Nanobody mutants against UPF0235 protein SAMN05428979_3401

Target, UPF0235 protein SAMN05428979_3401 from Alphaproteobacteria: MNARSPRPFEQVAGGGLRLRVRVTPKAAHDRVDGVVTRDDGLCVLKLRVRAVPDKGAANRAVIAFVARLLGLPKRDVRLVSGAAARVKLLELDADAQELAARLCSICDRAG

Starting nanobody, numbered sequentially along the chain: QVQLQESGGGLVQAGGSLRLSCAASGTIVSFHDMGWYRQAPGKEREFVATILPNGRTYYADSVKGRFTISRDNAKNTVYLQMNSLKPEDTAVYYCAVNAGGGRRGKYWGQGTQVTVSS

Co-folded model of the target and the binder:
């Protein structure tokens, strides 16, 4: 079988997944824009959120949107890196195989 | 208090079909993520399919296009229609409900054996 395309997520030790997102704030609506592989080989899920580019507001909006997108409580979506950056790393505290299936579906539909 | 009872397992030849049922009590299947998992001898339990309260479904890559998860809210029951079965599908199949969110709120049924002969 062919190798799978790079995905914007990976399983972490102890269960769950890490998800890389690139966030465009001040959008008209929250939405998924697709998946992109950067020149450095890093794959990210592109998101837009309505929140202003204030770090606190944008970060809260991203957490809320990803939680809604995946059907998770907000407490199970944690920002672990990139609070001041456009590319953010989120940890998702749920069954990794189930989350991967949900994320693959979202990534394939977006892109 | 939450109880999940699987049924419908059995022996079937490769290429055949089975429909698994999961009758729930102590929870309402349309309020929570409901799922099917399976465990073959000597392997870890693996995800098969899930259905969310809004009706959206997700599948493991190994079963996409062959398995369908559904529910009947009036009977408080979740189903797994398994078509084009392969020997690799042989496992104990478990129904699960995620009533508390995340990993800590998951409840499991007792399992039903599915055996696919070549």
């Amino acid at each position: 079988m062919n190798a799978r395309s790079p995905r914007p997520f990976e399983q972490v030790a102890g269960g769950g997944l890490r998800l890389r997102v690139r966030v465009t704030p001040k959008a008209a609506h929250d939405r998924v824009d697709g998946v992109v592989t950067r020149d450095d080989g890093l794959c990210v899920l592109k998101l837009r959120v309505r929140a202003v580019p204030d770090k606190g507001a944008a970060n809260r909006a991203v957490i809320a949107f990803v939680a809604r997108l995946l059907g998770l409580p907000k407490r199970d979506v944690r920002l672990v890196s990139g609070a001041a950056a456009r590319v953010k790393l989120l940890e998702l505290d749920a069954d990794a195989q189930e989350l991967a299936a949900r994320l693959c579906s979202i990534c394939d539909r977006a892109g | 208090q939450v109880q999940l009872q699987e049924s419908g397992g059995g022996l079937v030849q490769a290429g055949g079909s089975l429909r698994l049922s999961c009758a729930a009590s102590g929870t309402i299947v349309s309020f929570h993520d409901m799922g099917w998992y399976r465990q073959a001898p000597g392997k870890e339990r693996e995800f098969v399919a899930t259905i969310l309260p809004n009706g959206r479904t997700y599948y493991a890559d190994s079963v996409k296009g062959r398995f369908t998860i559904s529910r009947d809210n009036a009977k408080n029951t979740v189903y797994l229609q398994m078509n084009s079965l392969k020997p690799e599908d042989t496992a104990v199949y478990y129904c699960a409900v995620n009533a508390g969110g995340g990993r800590r709120g998951k409840y499991w049924g007792q399992g039903t054996q599915v055996t696919v002969s070549s």

All structures and outcomes below were computed, and no affinity was measured.

1. R56N replaced the binder's CDR2 Arg56, which lay near the like-charged target Arg109. Predicted binding strength seemed about level with the running best, the starting design, which was retained. Asn56 could not be placed reliably, and any relief of repulsion brought no evident benefit.

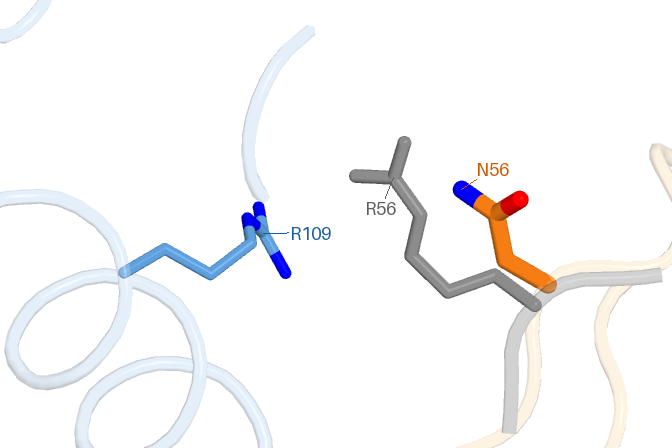
R56N beside target Arg109, with the old side chain gray, the new one orange and the target blue. Only one of the repeated predictions is pictured each time, with dashes for its possible hydrogen bonds; the description keeps to bonds found in a majority of the models.

2. D33L and L52Q altered two binder contacts with target Arg102: a salt bridge from CDR1 Asp33, which also lay near target Glu98, and packing by CDR2 Leu52. Following these changes, predicted binding was reduced. The mutant's pose was uncertain, and disturbing either contact could have been responsible.

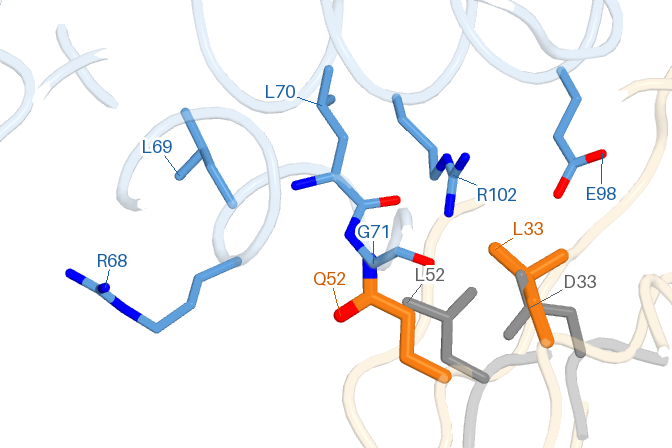
D33L and L52Q with target Arg68 to Gly71, Glu98 and Arg102.

3. D33S and Y58T replaced the salt-bridging Asp33 and CDR2 Tyr58, which rested against the target helix at Ala101, Arg102 and Ser105. Against the running best, the computed outcome was negative for binding. No dependable geometry emerged, but two small hydroxyl side chains plausibly covered this helix less well.

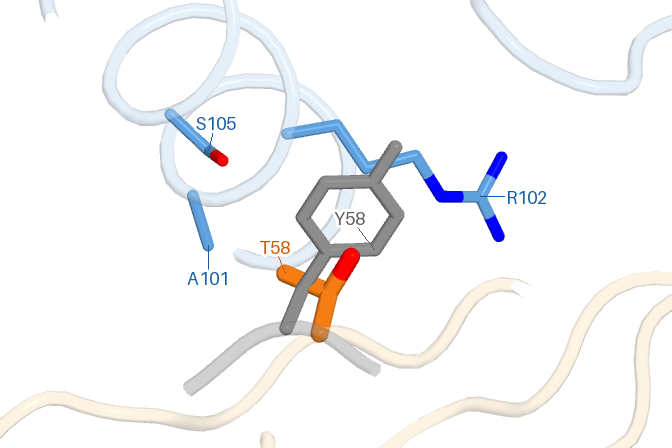
Y58T with target Ala101, Arg102 and Ser105.

4. R103T and R104Y fell in CDR3, where Arg103 touched target Gly15 and Ala94 and paired with Asp93, while binder Arg104 had no steady partner. With these changes, affinity was expected to decrease. The new contacts were unresolved, though threonine could not have kept the salt bridge, a possible cause.

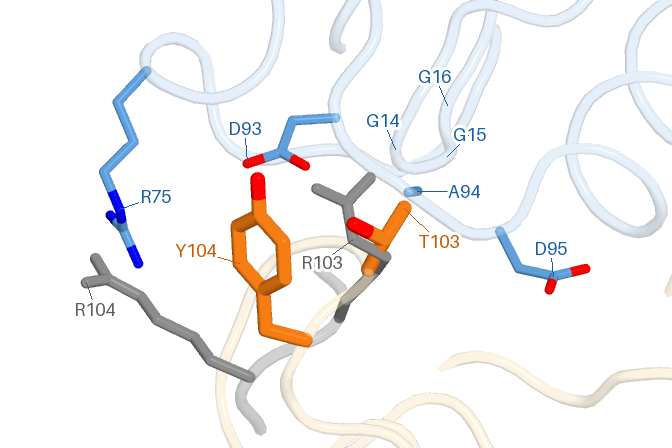
R103T and R104Y with target residues including Gly15, Asp93 and Ala94.

5. T50F and G102R enlarged CDR2 Thr50, which packed against and hydrogen-bonded to target Glu98, and CDR3 Gly102, whose backbone bonded to target Asp76. Predicted binding strength was lower than for the running best. The complex was poorly defined; a lost hydroxyl or crowding at either site may have contributed.

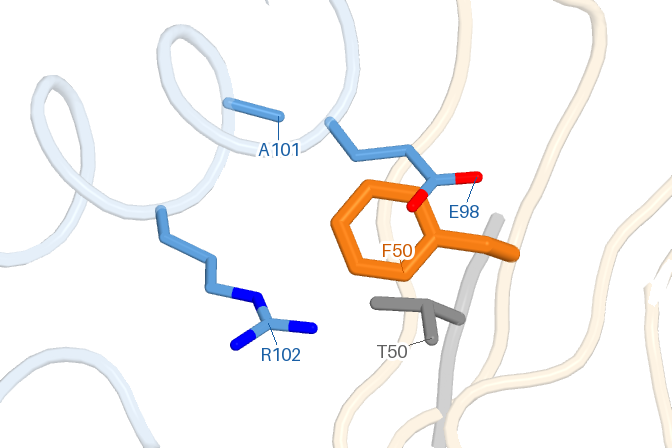
T50F with target Glu98, Ala101 and Arg102.

6. D33N and R104S neutralized the binder's Asp33, the partner of target Arg102, and its unengaged Arg104. Following these changes, modelled binding was essentially unaltered, and the starting design stayed. Asn33 hydrogen-bonded to the backbone of target Gly71, while Ser104 found no lasting partner. The new bond and reduced repulsion from target Glu98 may have offset the lost salt bridge.

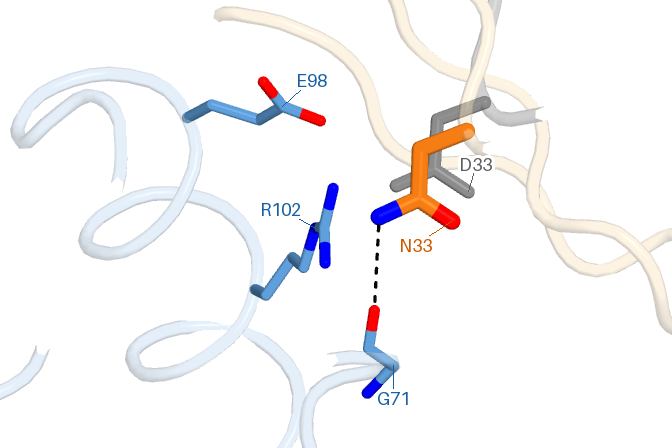
D33N with target Gly71, Glu98 and Arg102.

7. D33W put an indole ring where binder Asp33 had faced target Glu98 and Arg102. The computed outcome was negative for binding relative to the running best. Its placement was unclear, but tryptophan gave up the salt bridge and was perhaps too bulky and rigid for this polar site.

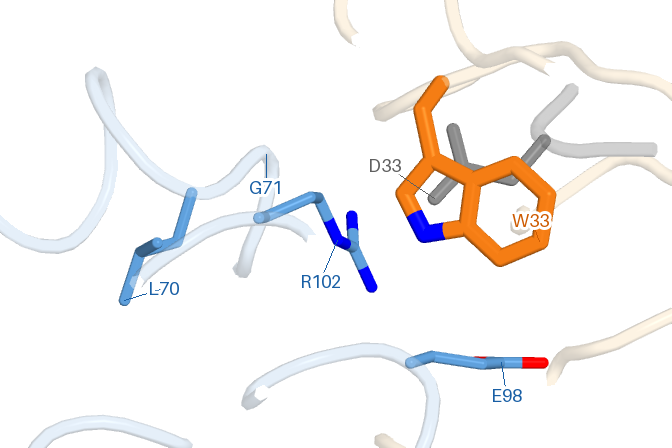
D33W with target Leu70, Gly71, Glu98 and Arg102.

8. D33K and L52A reversed the charge of binder Asp33 and shortened Leu52, both in contact with target Arg102. Affinity was expected to decrease. Without a trustworthy structure, the effect of the lysine could not be separated from that of losing leucine's packing.

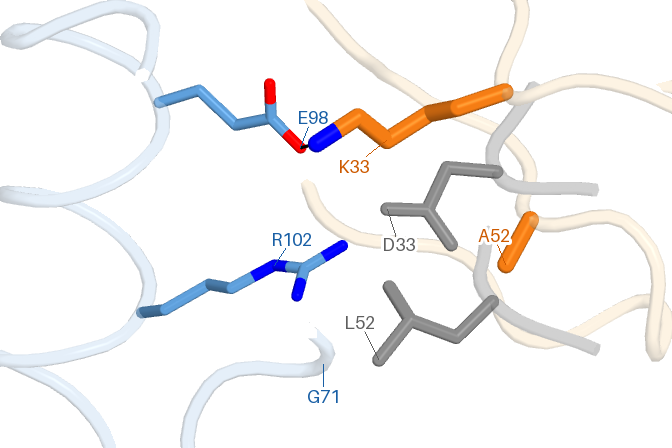
D33K and L52A with target Gly71, Glu98 and Arg102.

9. N98K and K106Y changed CDR3 Asn98, which had no steady contact, and Lys106, which formed a salt bridge with target Glu98. Predicted binding strength was higher, and this mutant became the running best. Binder Lys98 paired with target Asp76. Tyr106 lay against target Asp95 and hydrogen-bonded to its backbone and to target Glu98, while binder Arg103 added packing and a backbone hydrogen bond with target Asp93. Fuller engagement of this acidic surface probably helped, although neither change was tested alone.

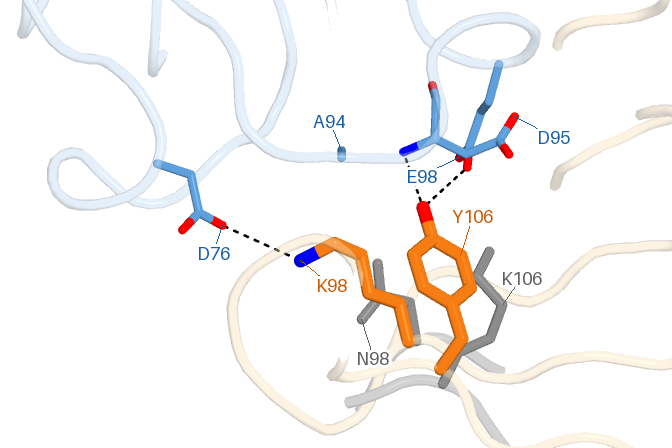
N98K and K106Y with target Asp76, Ala94, Asp95 and Glu98.

10. L52F and K98L replaced binder Leu52, next to target Arg102, and the Lys98 that paired with target Asp76. Following these changes, predicted binding was sharply reduced. No reliable arrangement was found. Loss of the salt bridge was a likely cause, though the larger ring at 52 may also have fitted poorly.

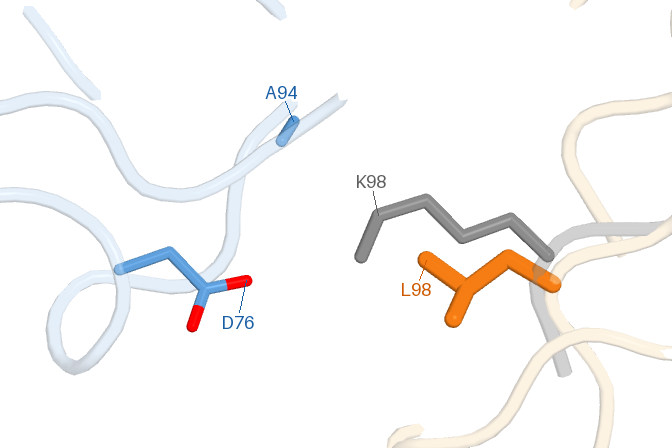
K98L laid onto the earlier design's pose, with target Asp76 and Ala94.

11. G102E and R103W altered binder Gly102, backbone-bonded to target Asp76, and Arg103, which engaged target Gly14, Gly15, Asp93 and Ala94. Against the running best, the computed outcome was negative for binding. The loop's contacts were uncertain, but adding an acid and removing a base presumably suited the nearby aspartates poorly.

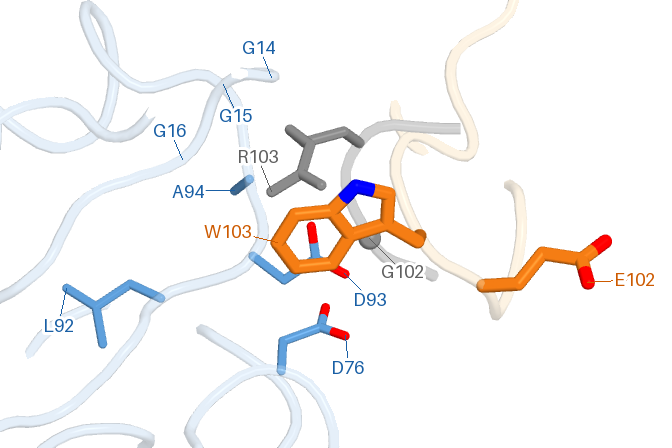
G102E and R103W laid onto the earlier design's pose, with target residues including Gly15, Asp76 and Asp93.

12. G102A added a methyl group to binder Gly102, beside target Asp76, and Y106F removed the hydroxyl of Tyr106, which bonded to target Asp95 and Glu98. Affinity was expected to decrease greatly. Neither residue could be located with confidence. The result suggested a role for the hydroxyl, glycine's backbone freedom, or both.

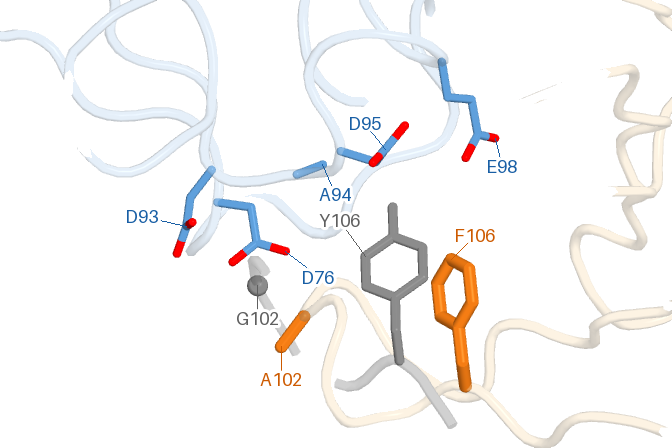
G102A and Y106F with target residues including Asp76, Asp95 and Glu98.

13. L52N and Y106T put small polar residues in place of binder Leu52 and Tyr106, which lay against target Arg102 and Asp95, respectively. Predicted binding strength was far lower than for the running best. The binding mode was unresolved; threonine probably lacked tyrosine's reach, and asparagine offered less nonpolar surface than leucine.

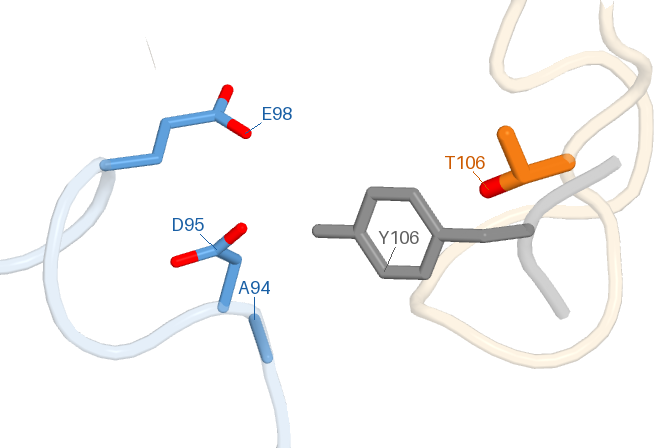
Y106T with target Ala94, Asp95 and Glu98.

14. D33E lengthened binder Asp33, still paired with target Arg102 and close to Glu98, by one methylene. Following this change, modelled binding was strongly reduced. No dependable contacts explained so large an effect, although the longer acid may have approached target Glu98 too closely.

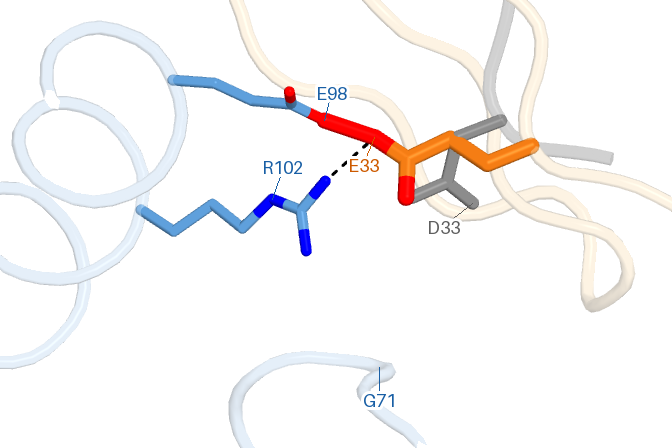
D33E with target Gly71, Glu98 and Arg102.

15. D33R placed a long, positive side chain at the same binder position, near target Glu98 and Arg102. The computed outcome was positive for binding, and the change joined N98K and K106Y in the running best. Arg33 packed against target Glu98, formed a salt bridge with it, and hydrogen-bonded to the target backbone at Leu70 and Gly71. Elsewhere, binder Tyr106 gained contact with target Ala94 as binder Arg103 lost it, and binder Tyr58 left target Ser105. Turning repulsion into attraction likely helped. The earlier lysine lacked arginine's branched hydrogen-bonding group and had also come with L52A.

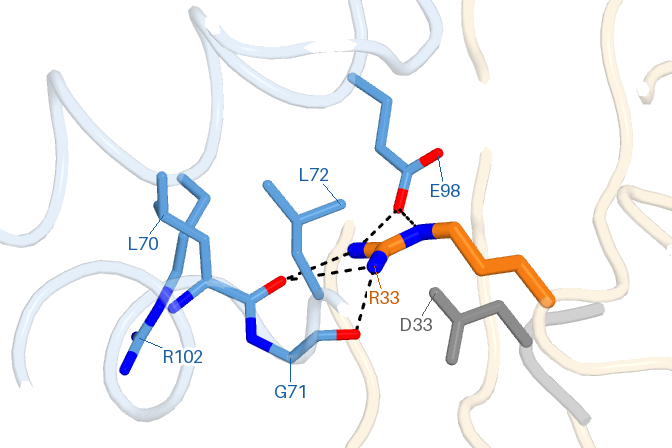
D33R with target Leu70, Gly71, Leu72, Glu98 and Arg102.

16. K98L and G102D changed two binder partners of target Asp76: Lys98, which also touched target Ala94, and Gly102. Affinity was expected to fall steeply. The structure was uncertain, but removing a salt bridge while adding an acid plausibly set CDR3 against the target's negative charge.

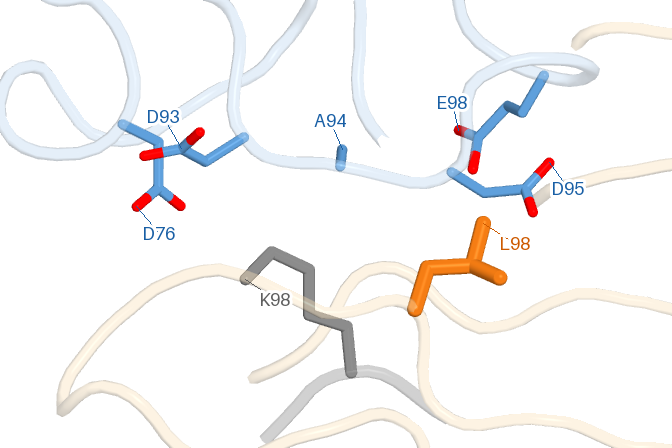
K98L laid onto the earlier design's pose, with target residues including Asp76 and Ala94.

17. R33N and Y106K replaced binder Arg33, which engaged target Leu70, Gly71 and Glu98, and Tyr106, which covered target Ala94 and Asp95. Predicted binding strength was far lower than for the running best. The new contacts could not be assigned; losing the salt bridge, the aromatic packing or both probably mattered.

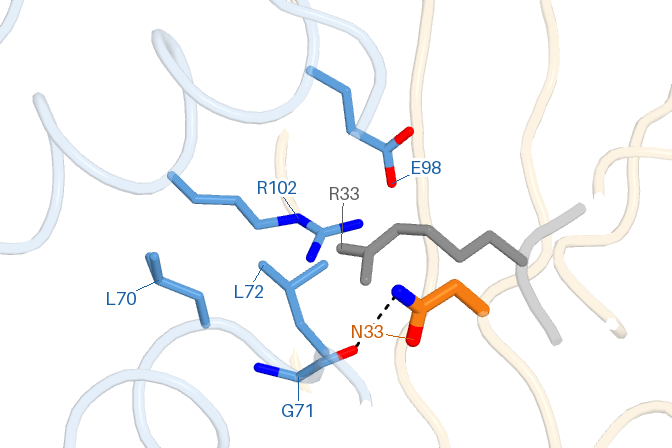
R33N with target Leu70, Gly71, Leu72, Glu98 and Arg102.

18. Y58F and R103K made conservative changes to binder Tyr58, resting on target Arg102, and Arg103, which touched target Gly15 and paired with Asp93. Following these changes, predicted binding was greatly enhanced, and both were kept. Phe58 packed against target Leu70, Gly71 and Arg102, whereas Lys103 only grazed target Gly14, Gly15 and Asp93. Binder His32 gained contact with target Pro73, and Arg33 lost its packing against target Glu98 but kept the salt bridge. Removing the hydroxyl may have let the ring settle against a less polar patch, but neither change could be credited alone.

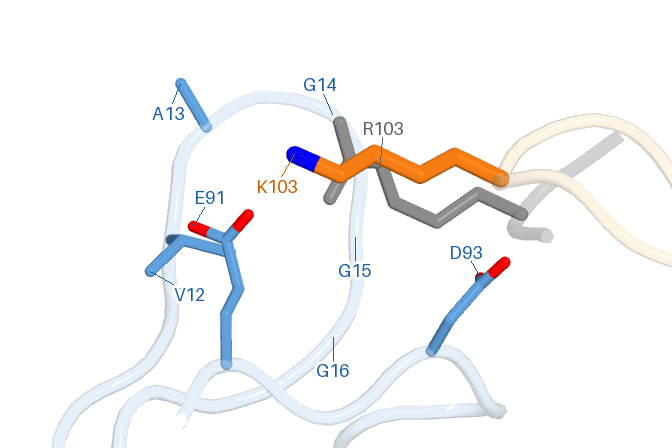
R103K with target residues including Gly14, Gly15 and Asp93.

The best design overall carried D33R, Y58F, N98K, R103K and K106Y. It was predicted to bind far better than the start, and its interface was modelled with moderate confidence.

Final sequence: QVQLQESGGGLVQAGGSLRLSCAASGTIVSFHRMGWYRQAPGKEREFVATILPNGRTFYADSVKGRFTISRDNAKNTVYLQMNSLKPEDTAVYYCAVKAGGGKRGYYWGQGTQVTVSS

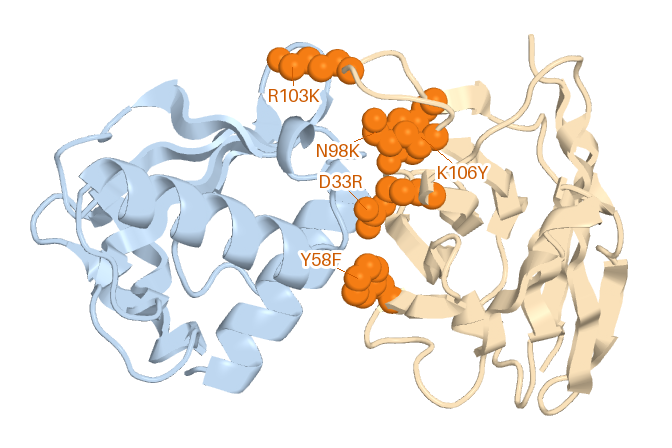
The final complex, with the target pale blue, the binder pale orange and side chains that differ from the start as orange spheres.

The predictions favored a binder that met the target's acids with long positive side chains: Arg33 for target Glu98 and the Leu70 and Gly71 backbone, and Lys98 for target Asp76. They also favored aromatic packing, with Phe58 against target Leu70, Gly71 and Arg102, and a hydrogen-bonding Tyr106 over target Ala94 and Asp95. The binder's unchanged Tyr37, Phe47 and Thr50 supported the interface from target Asp95 to Ala101, and lysine was accepted at binder position 103 without a firm salt bridge.

The predictions disfavored glutamate or tryptophan at binder position 33. On the weaker evidence of paired changes, they also argued against replacing Leu52 or Gly102, putting leucine at 98, removing the positive charge at 103, or giving up the ring at 58 or the tyrosine at 106.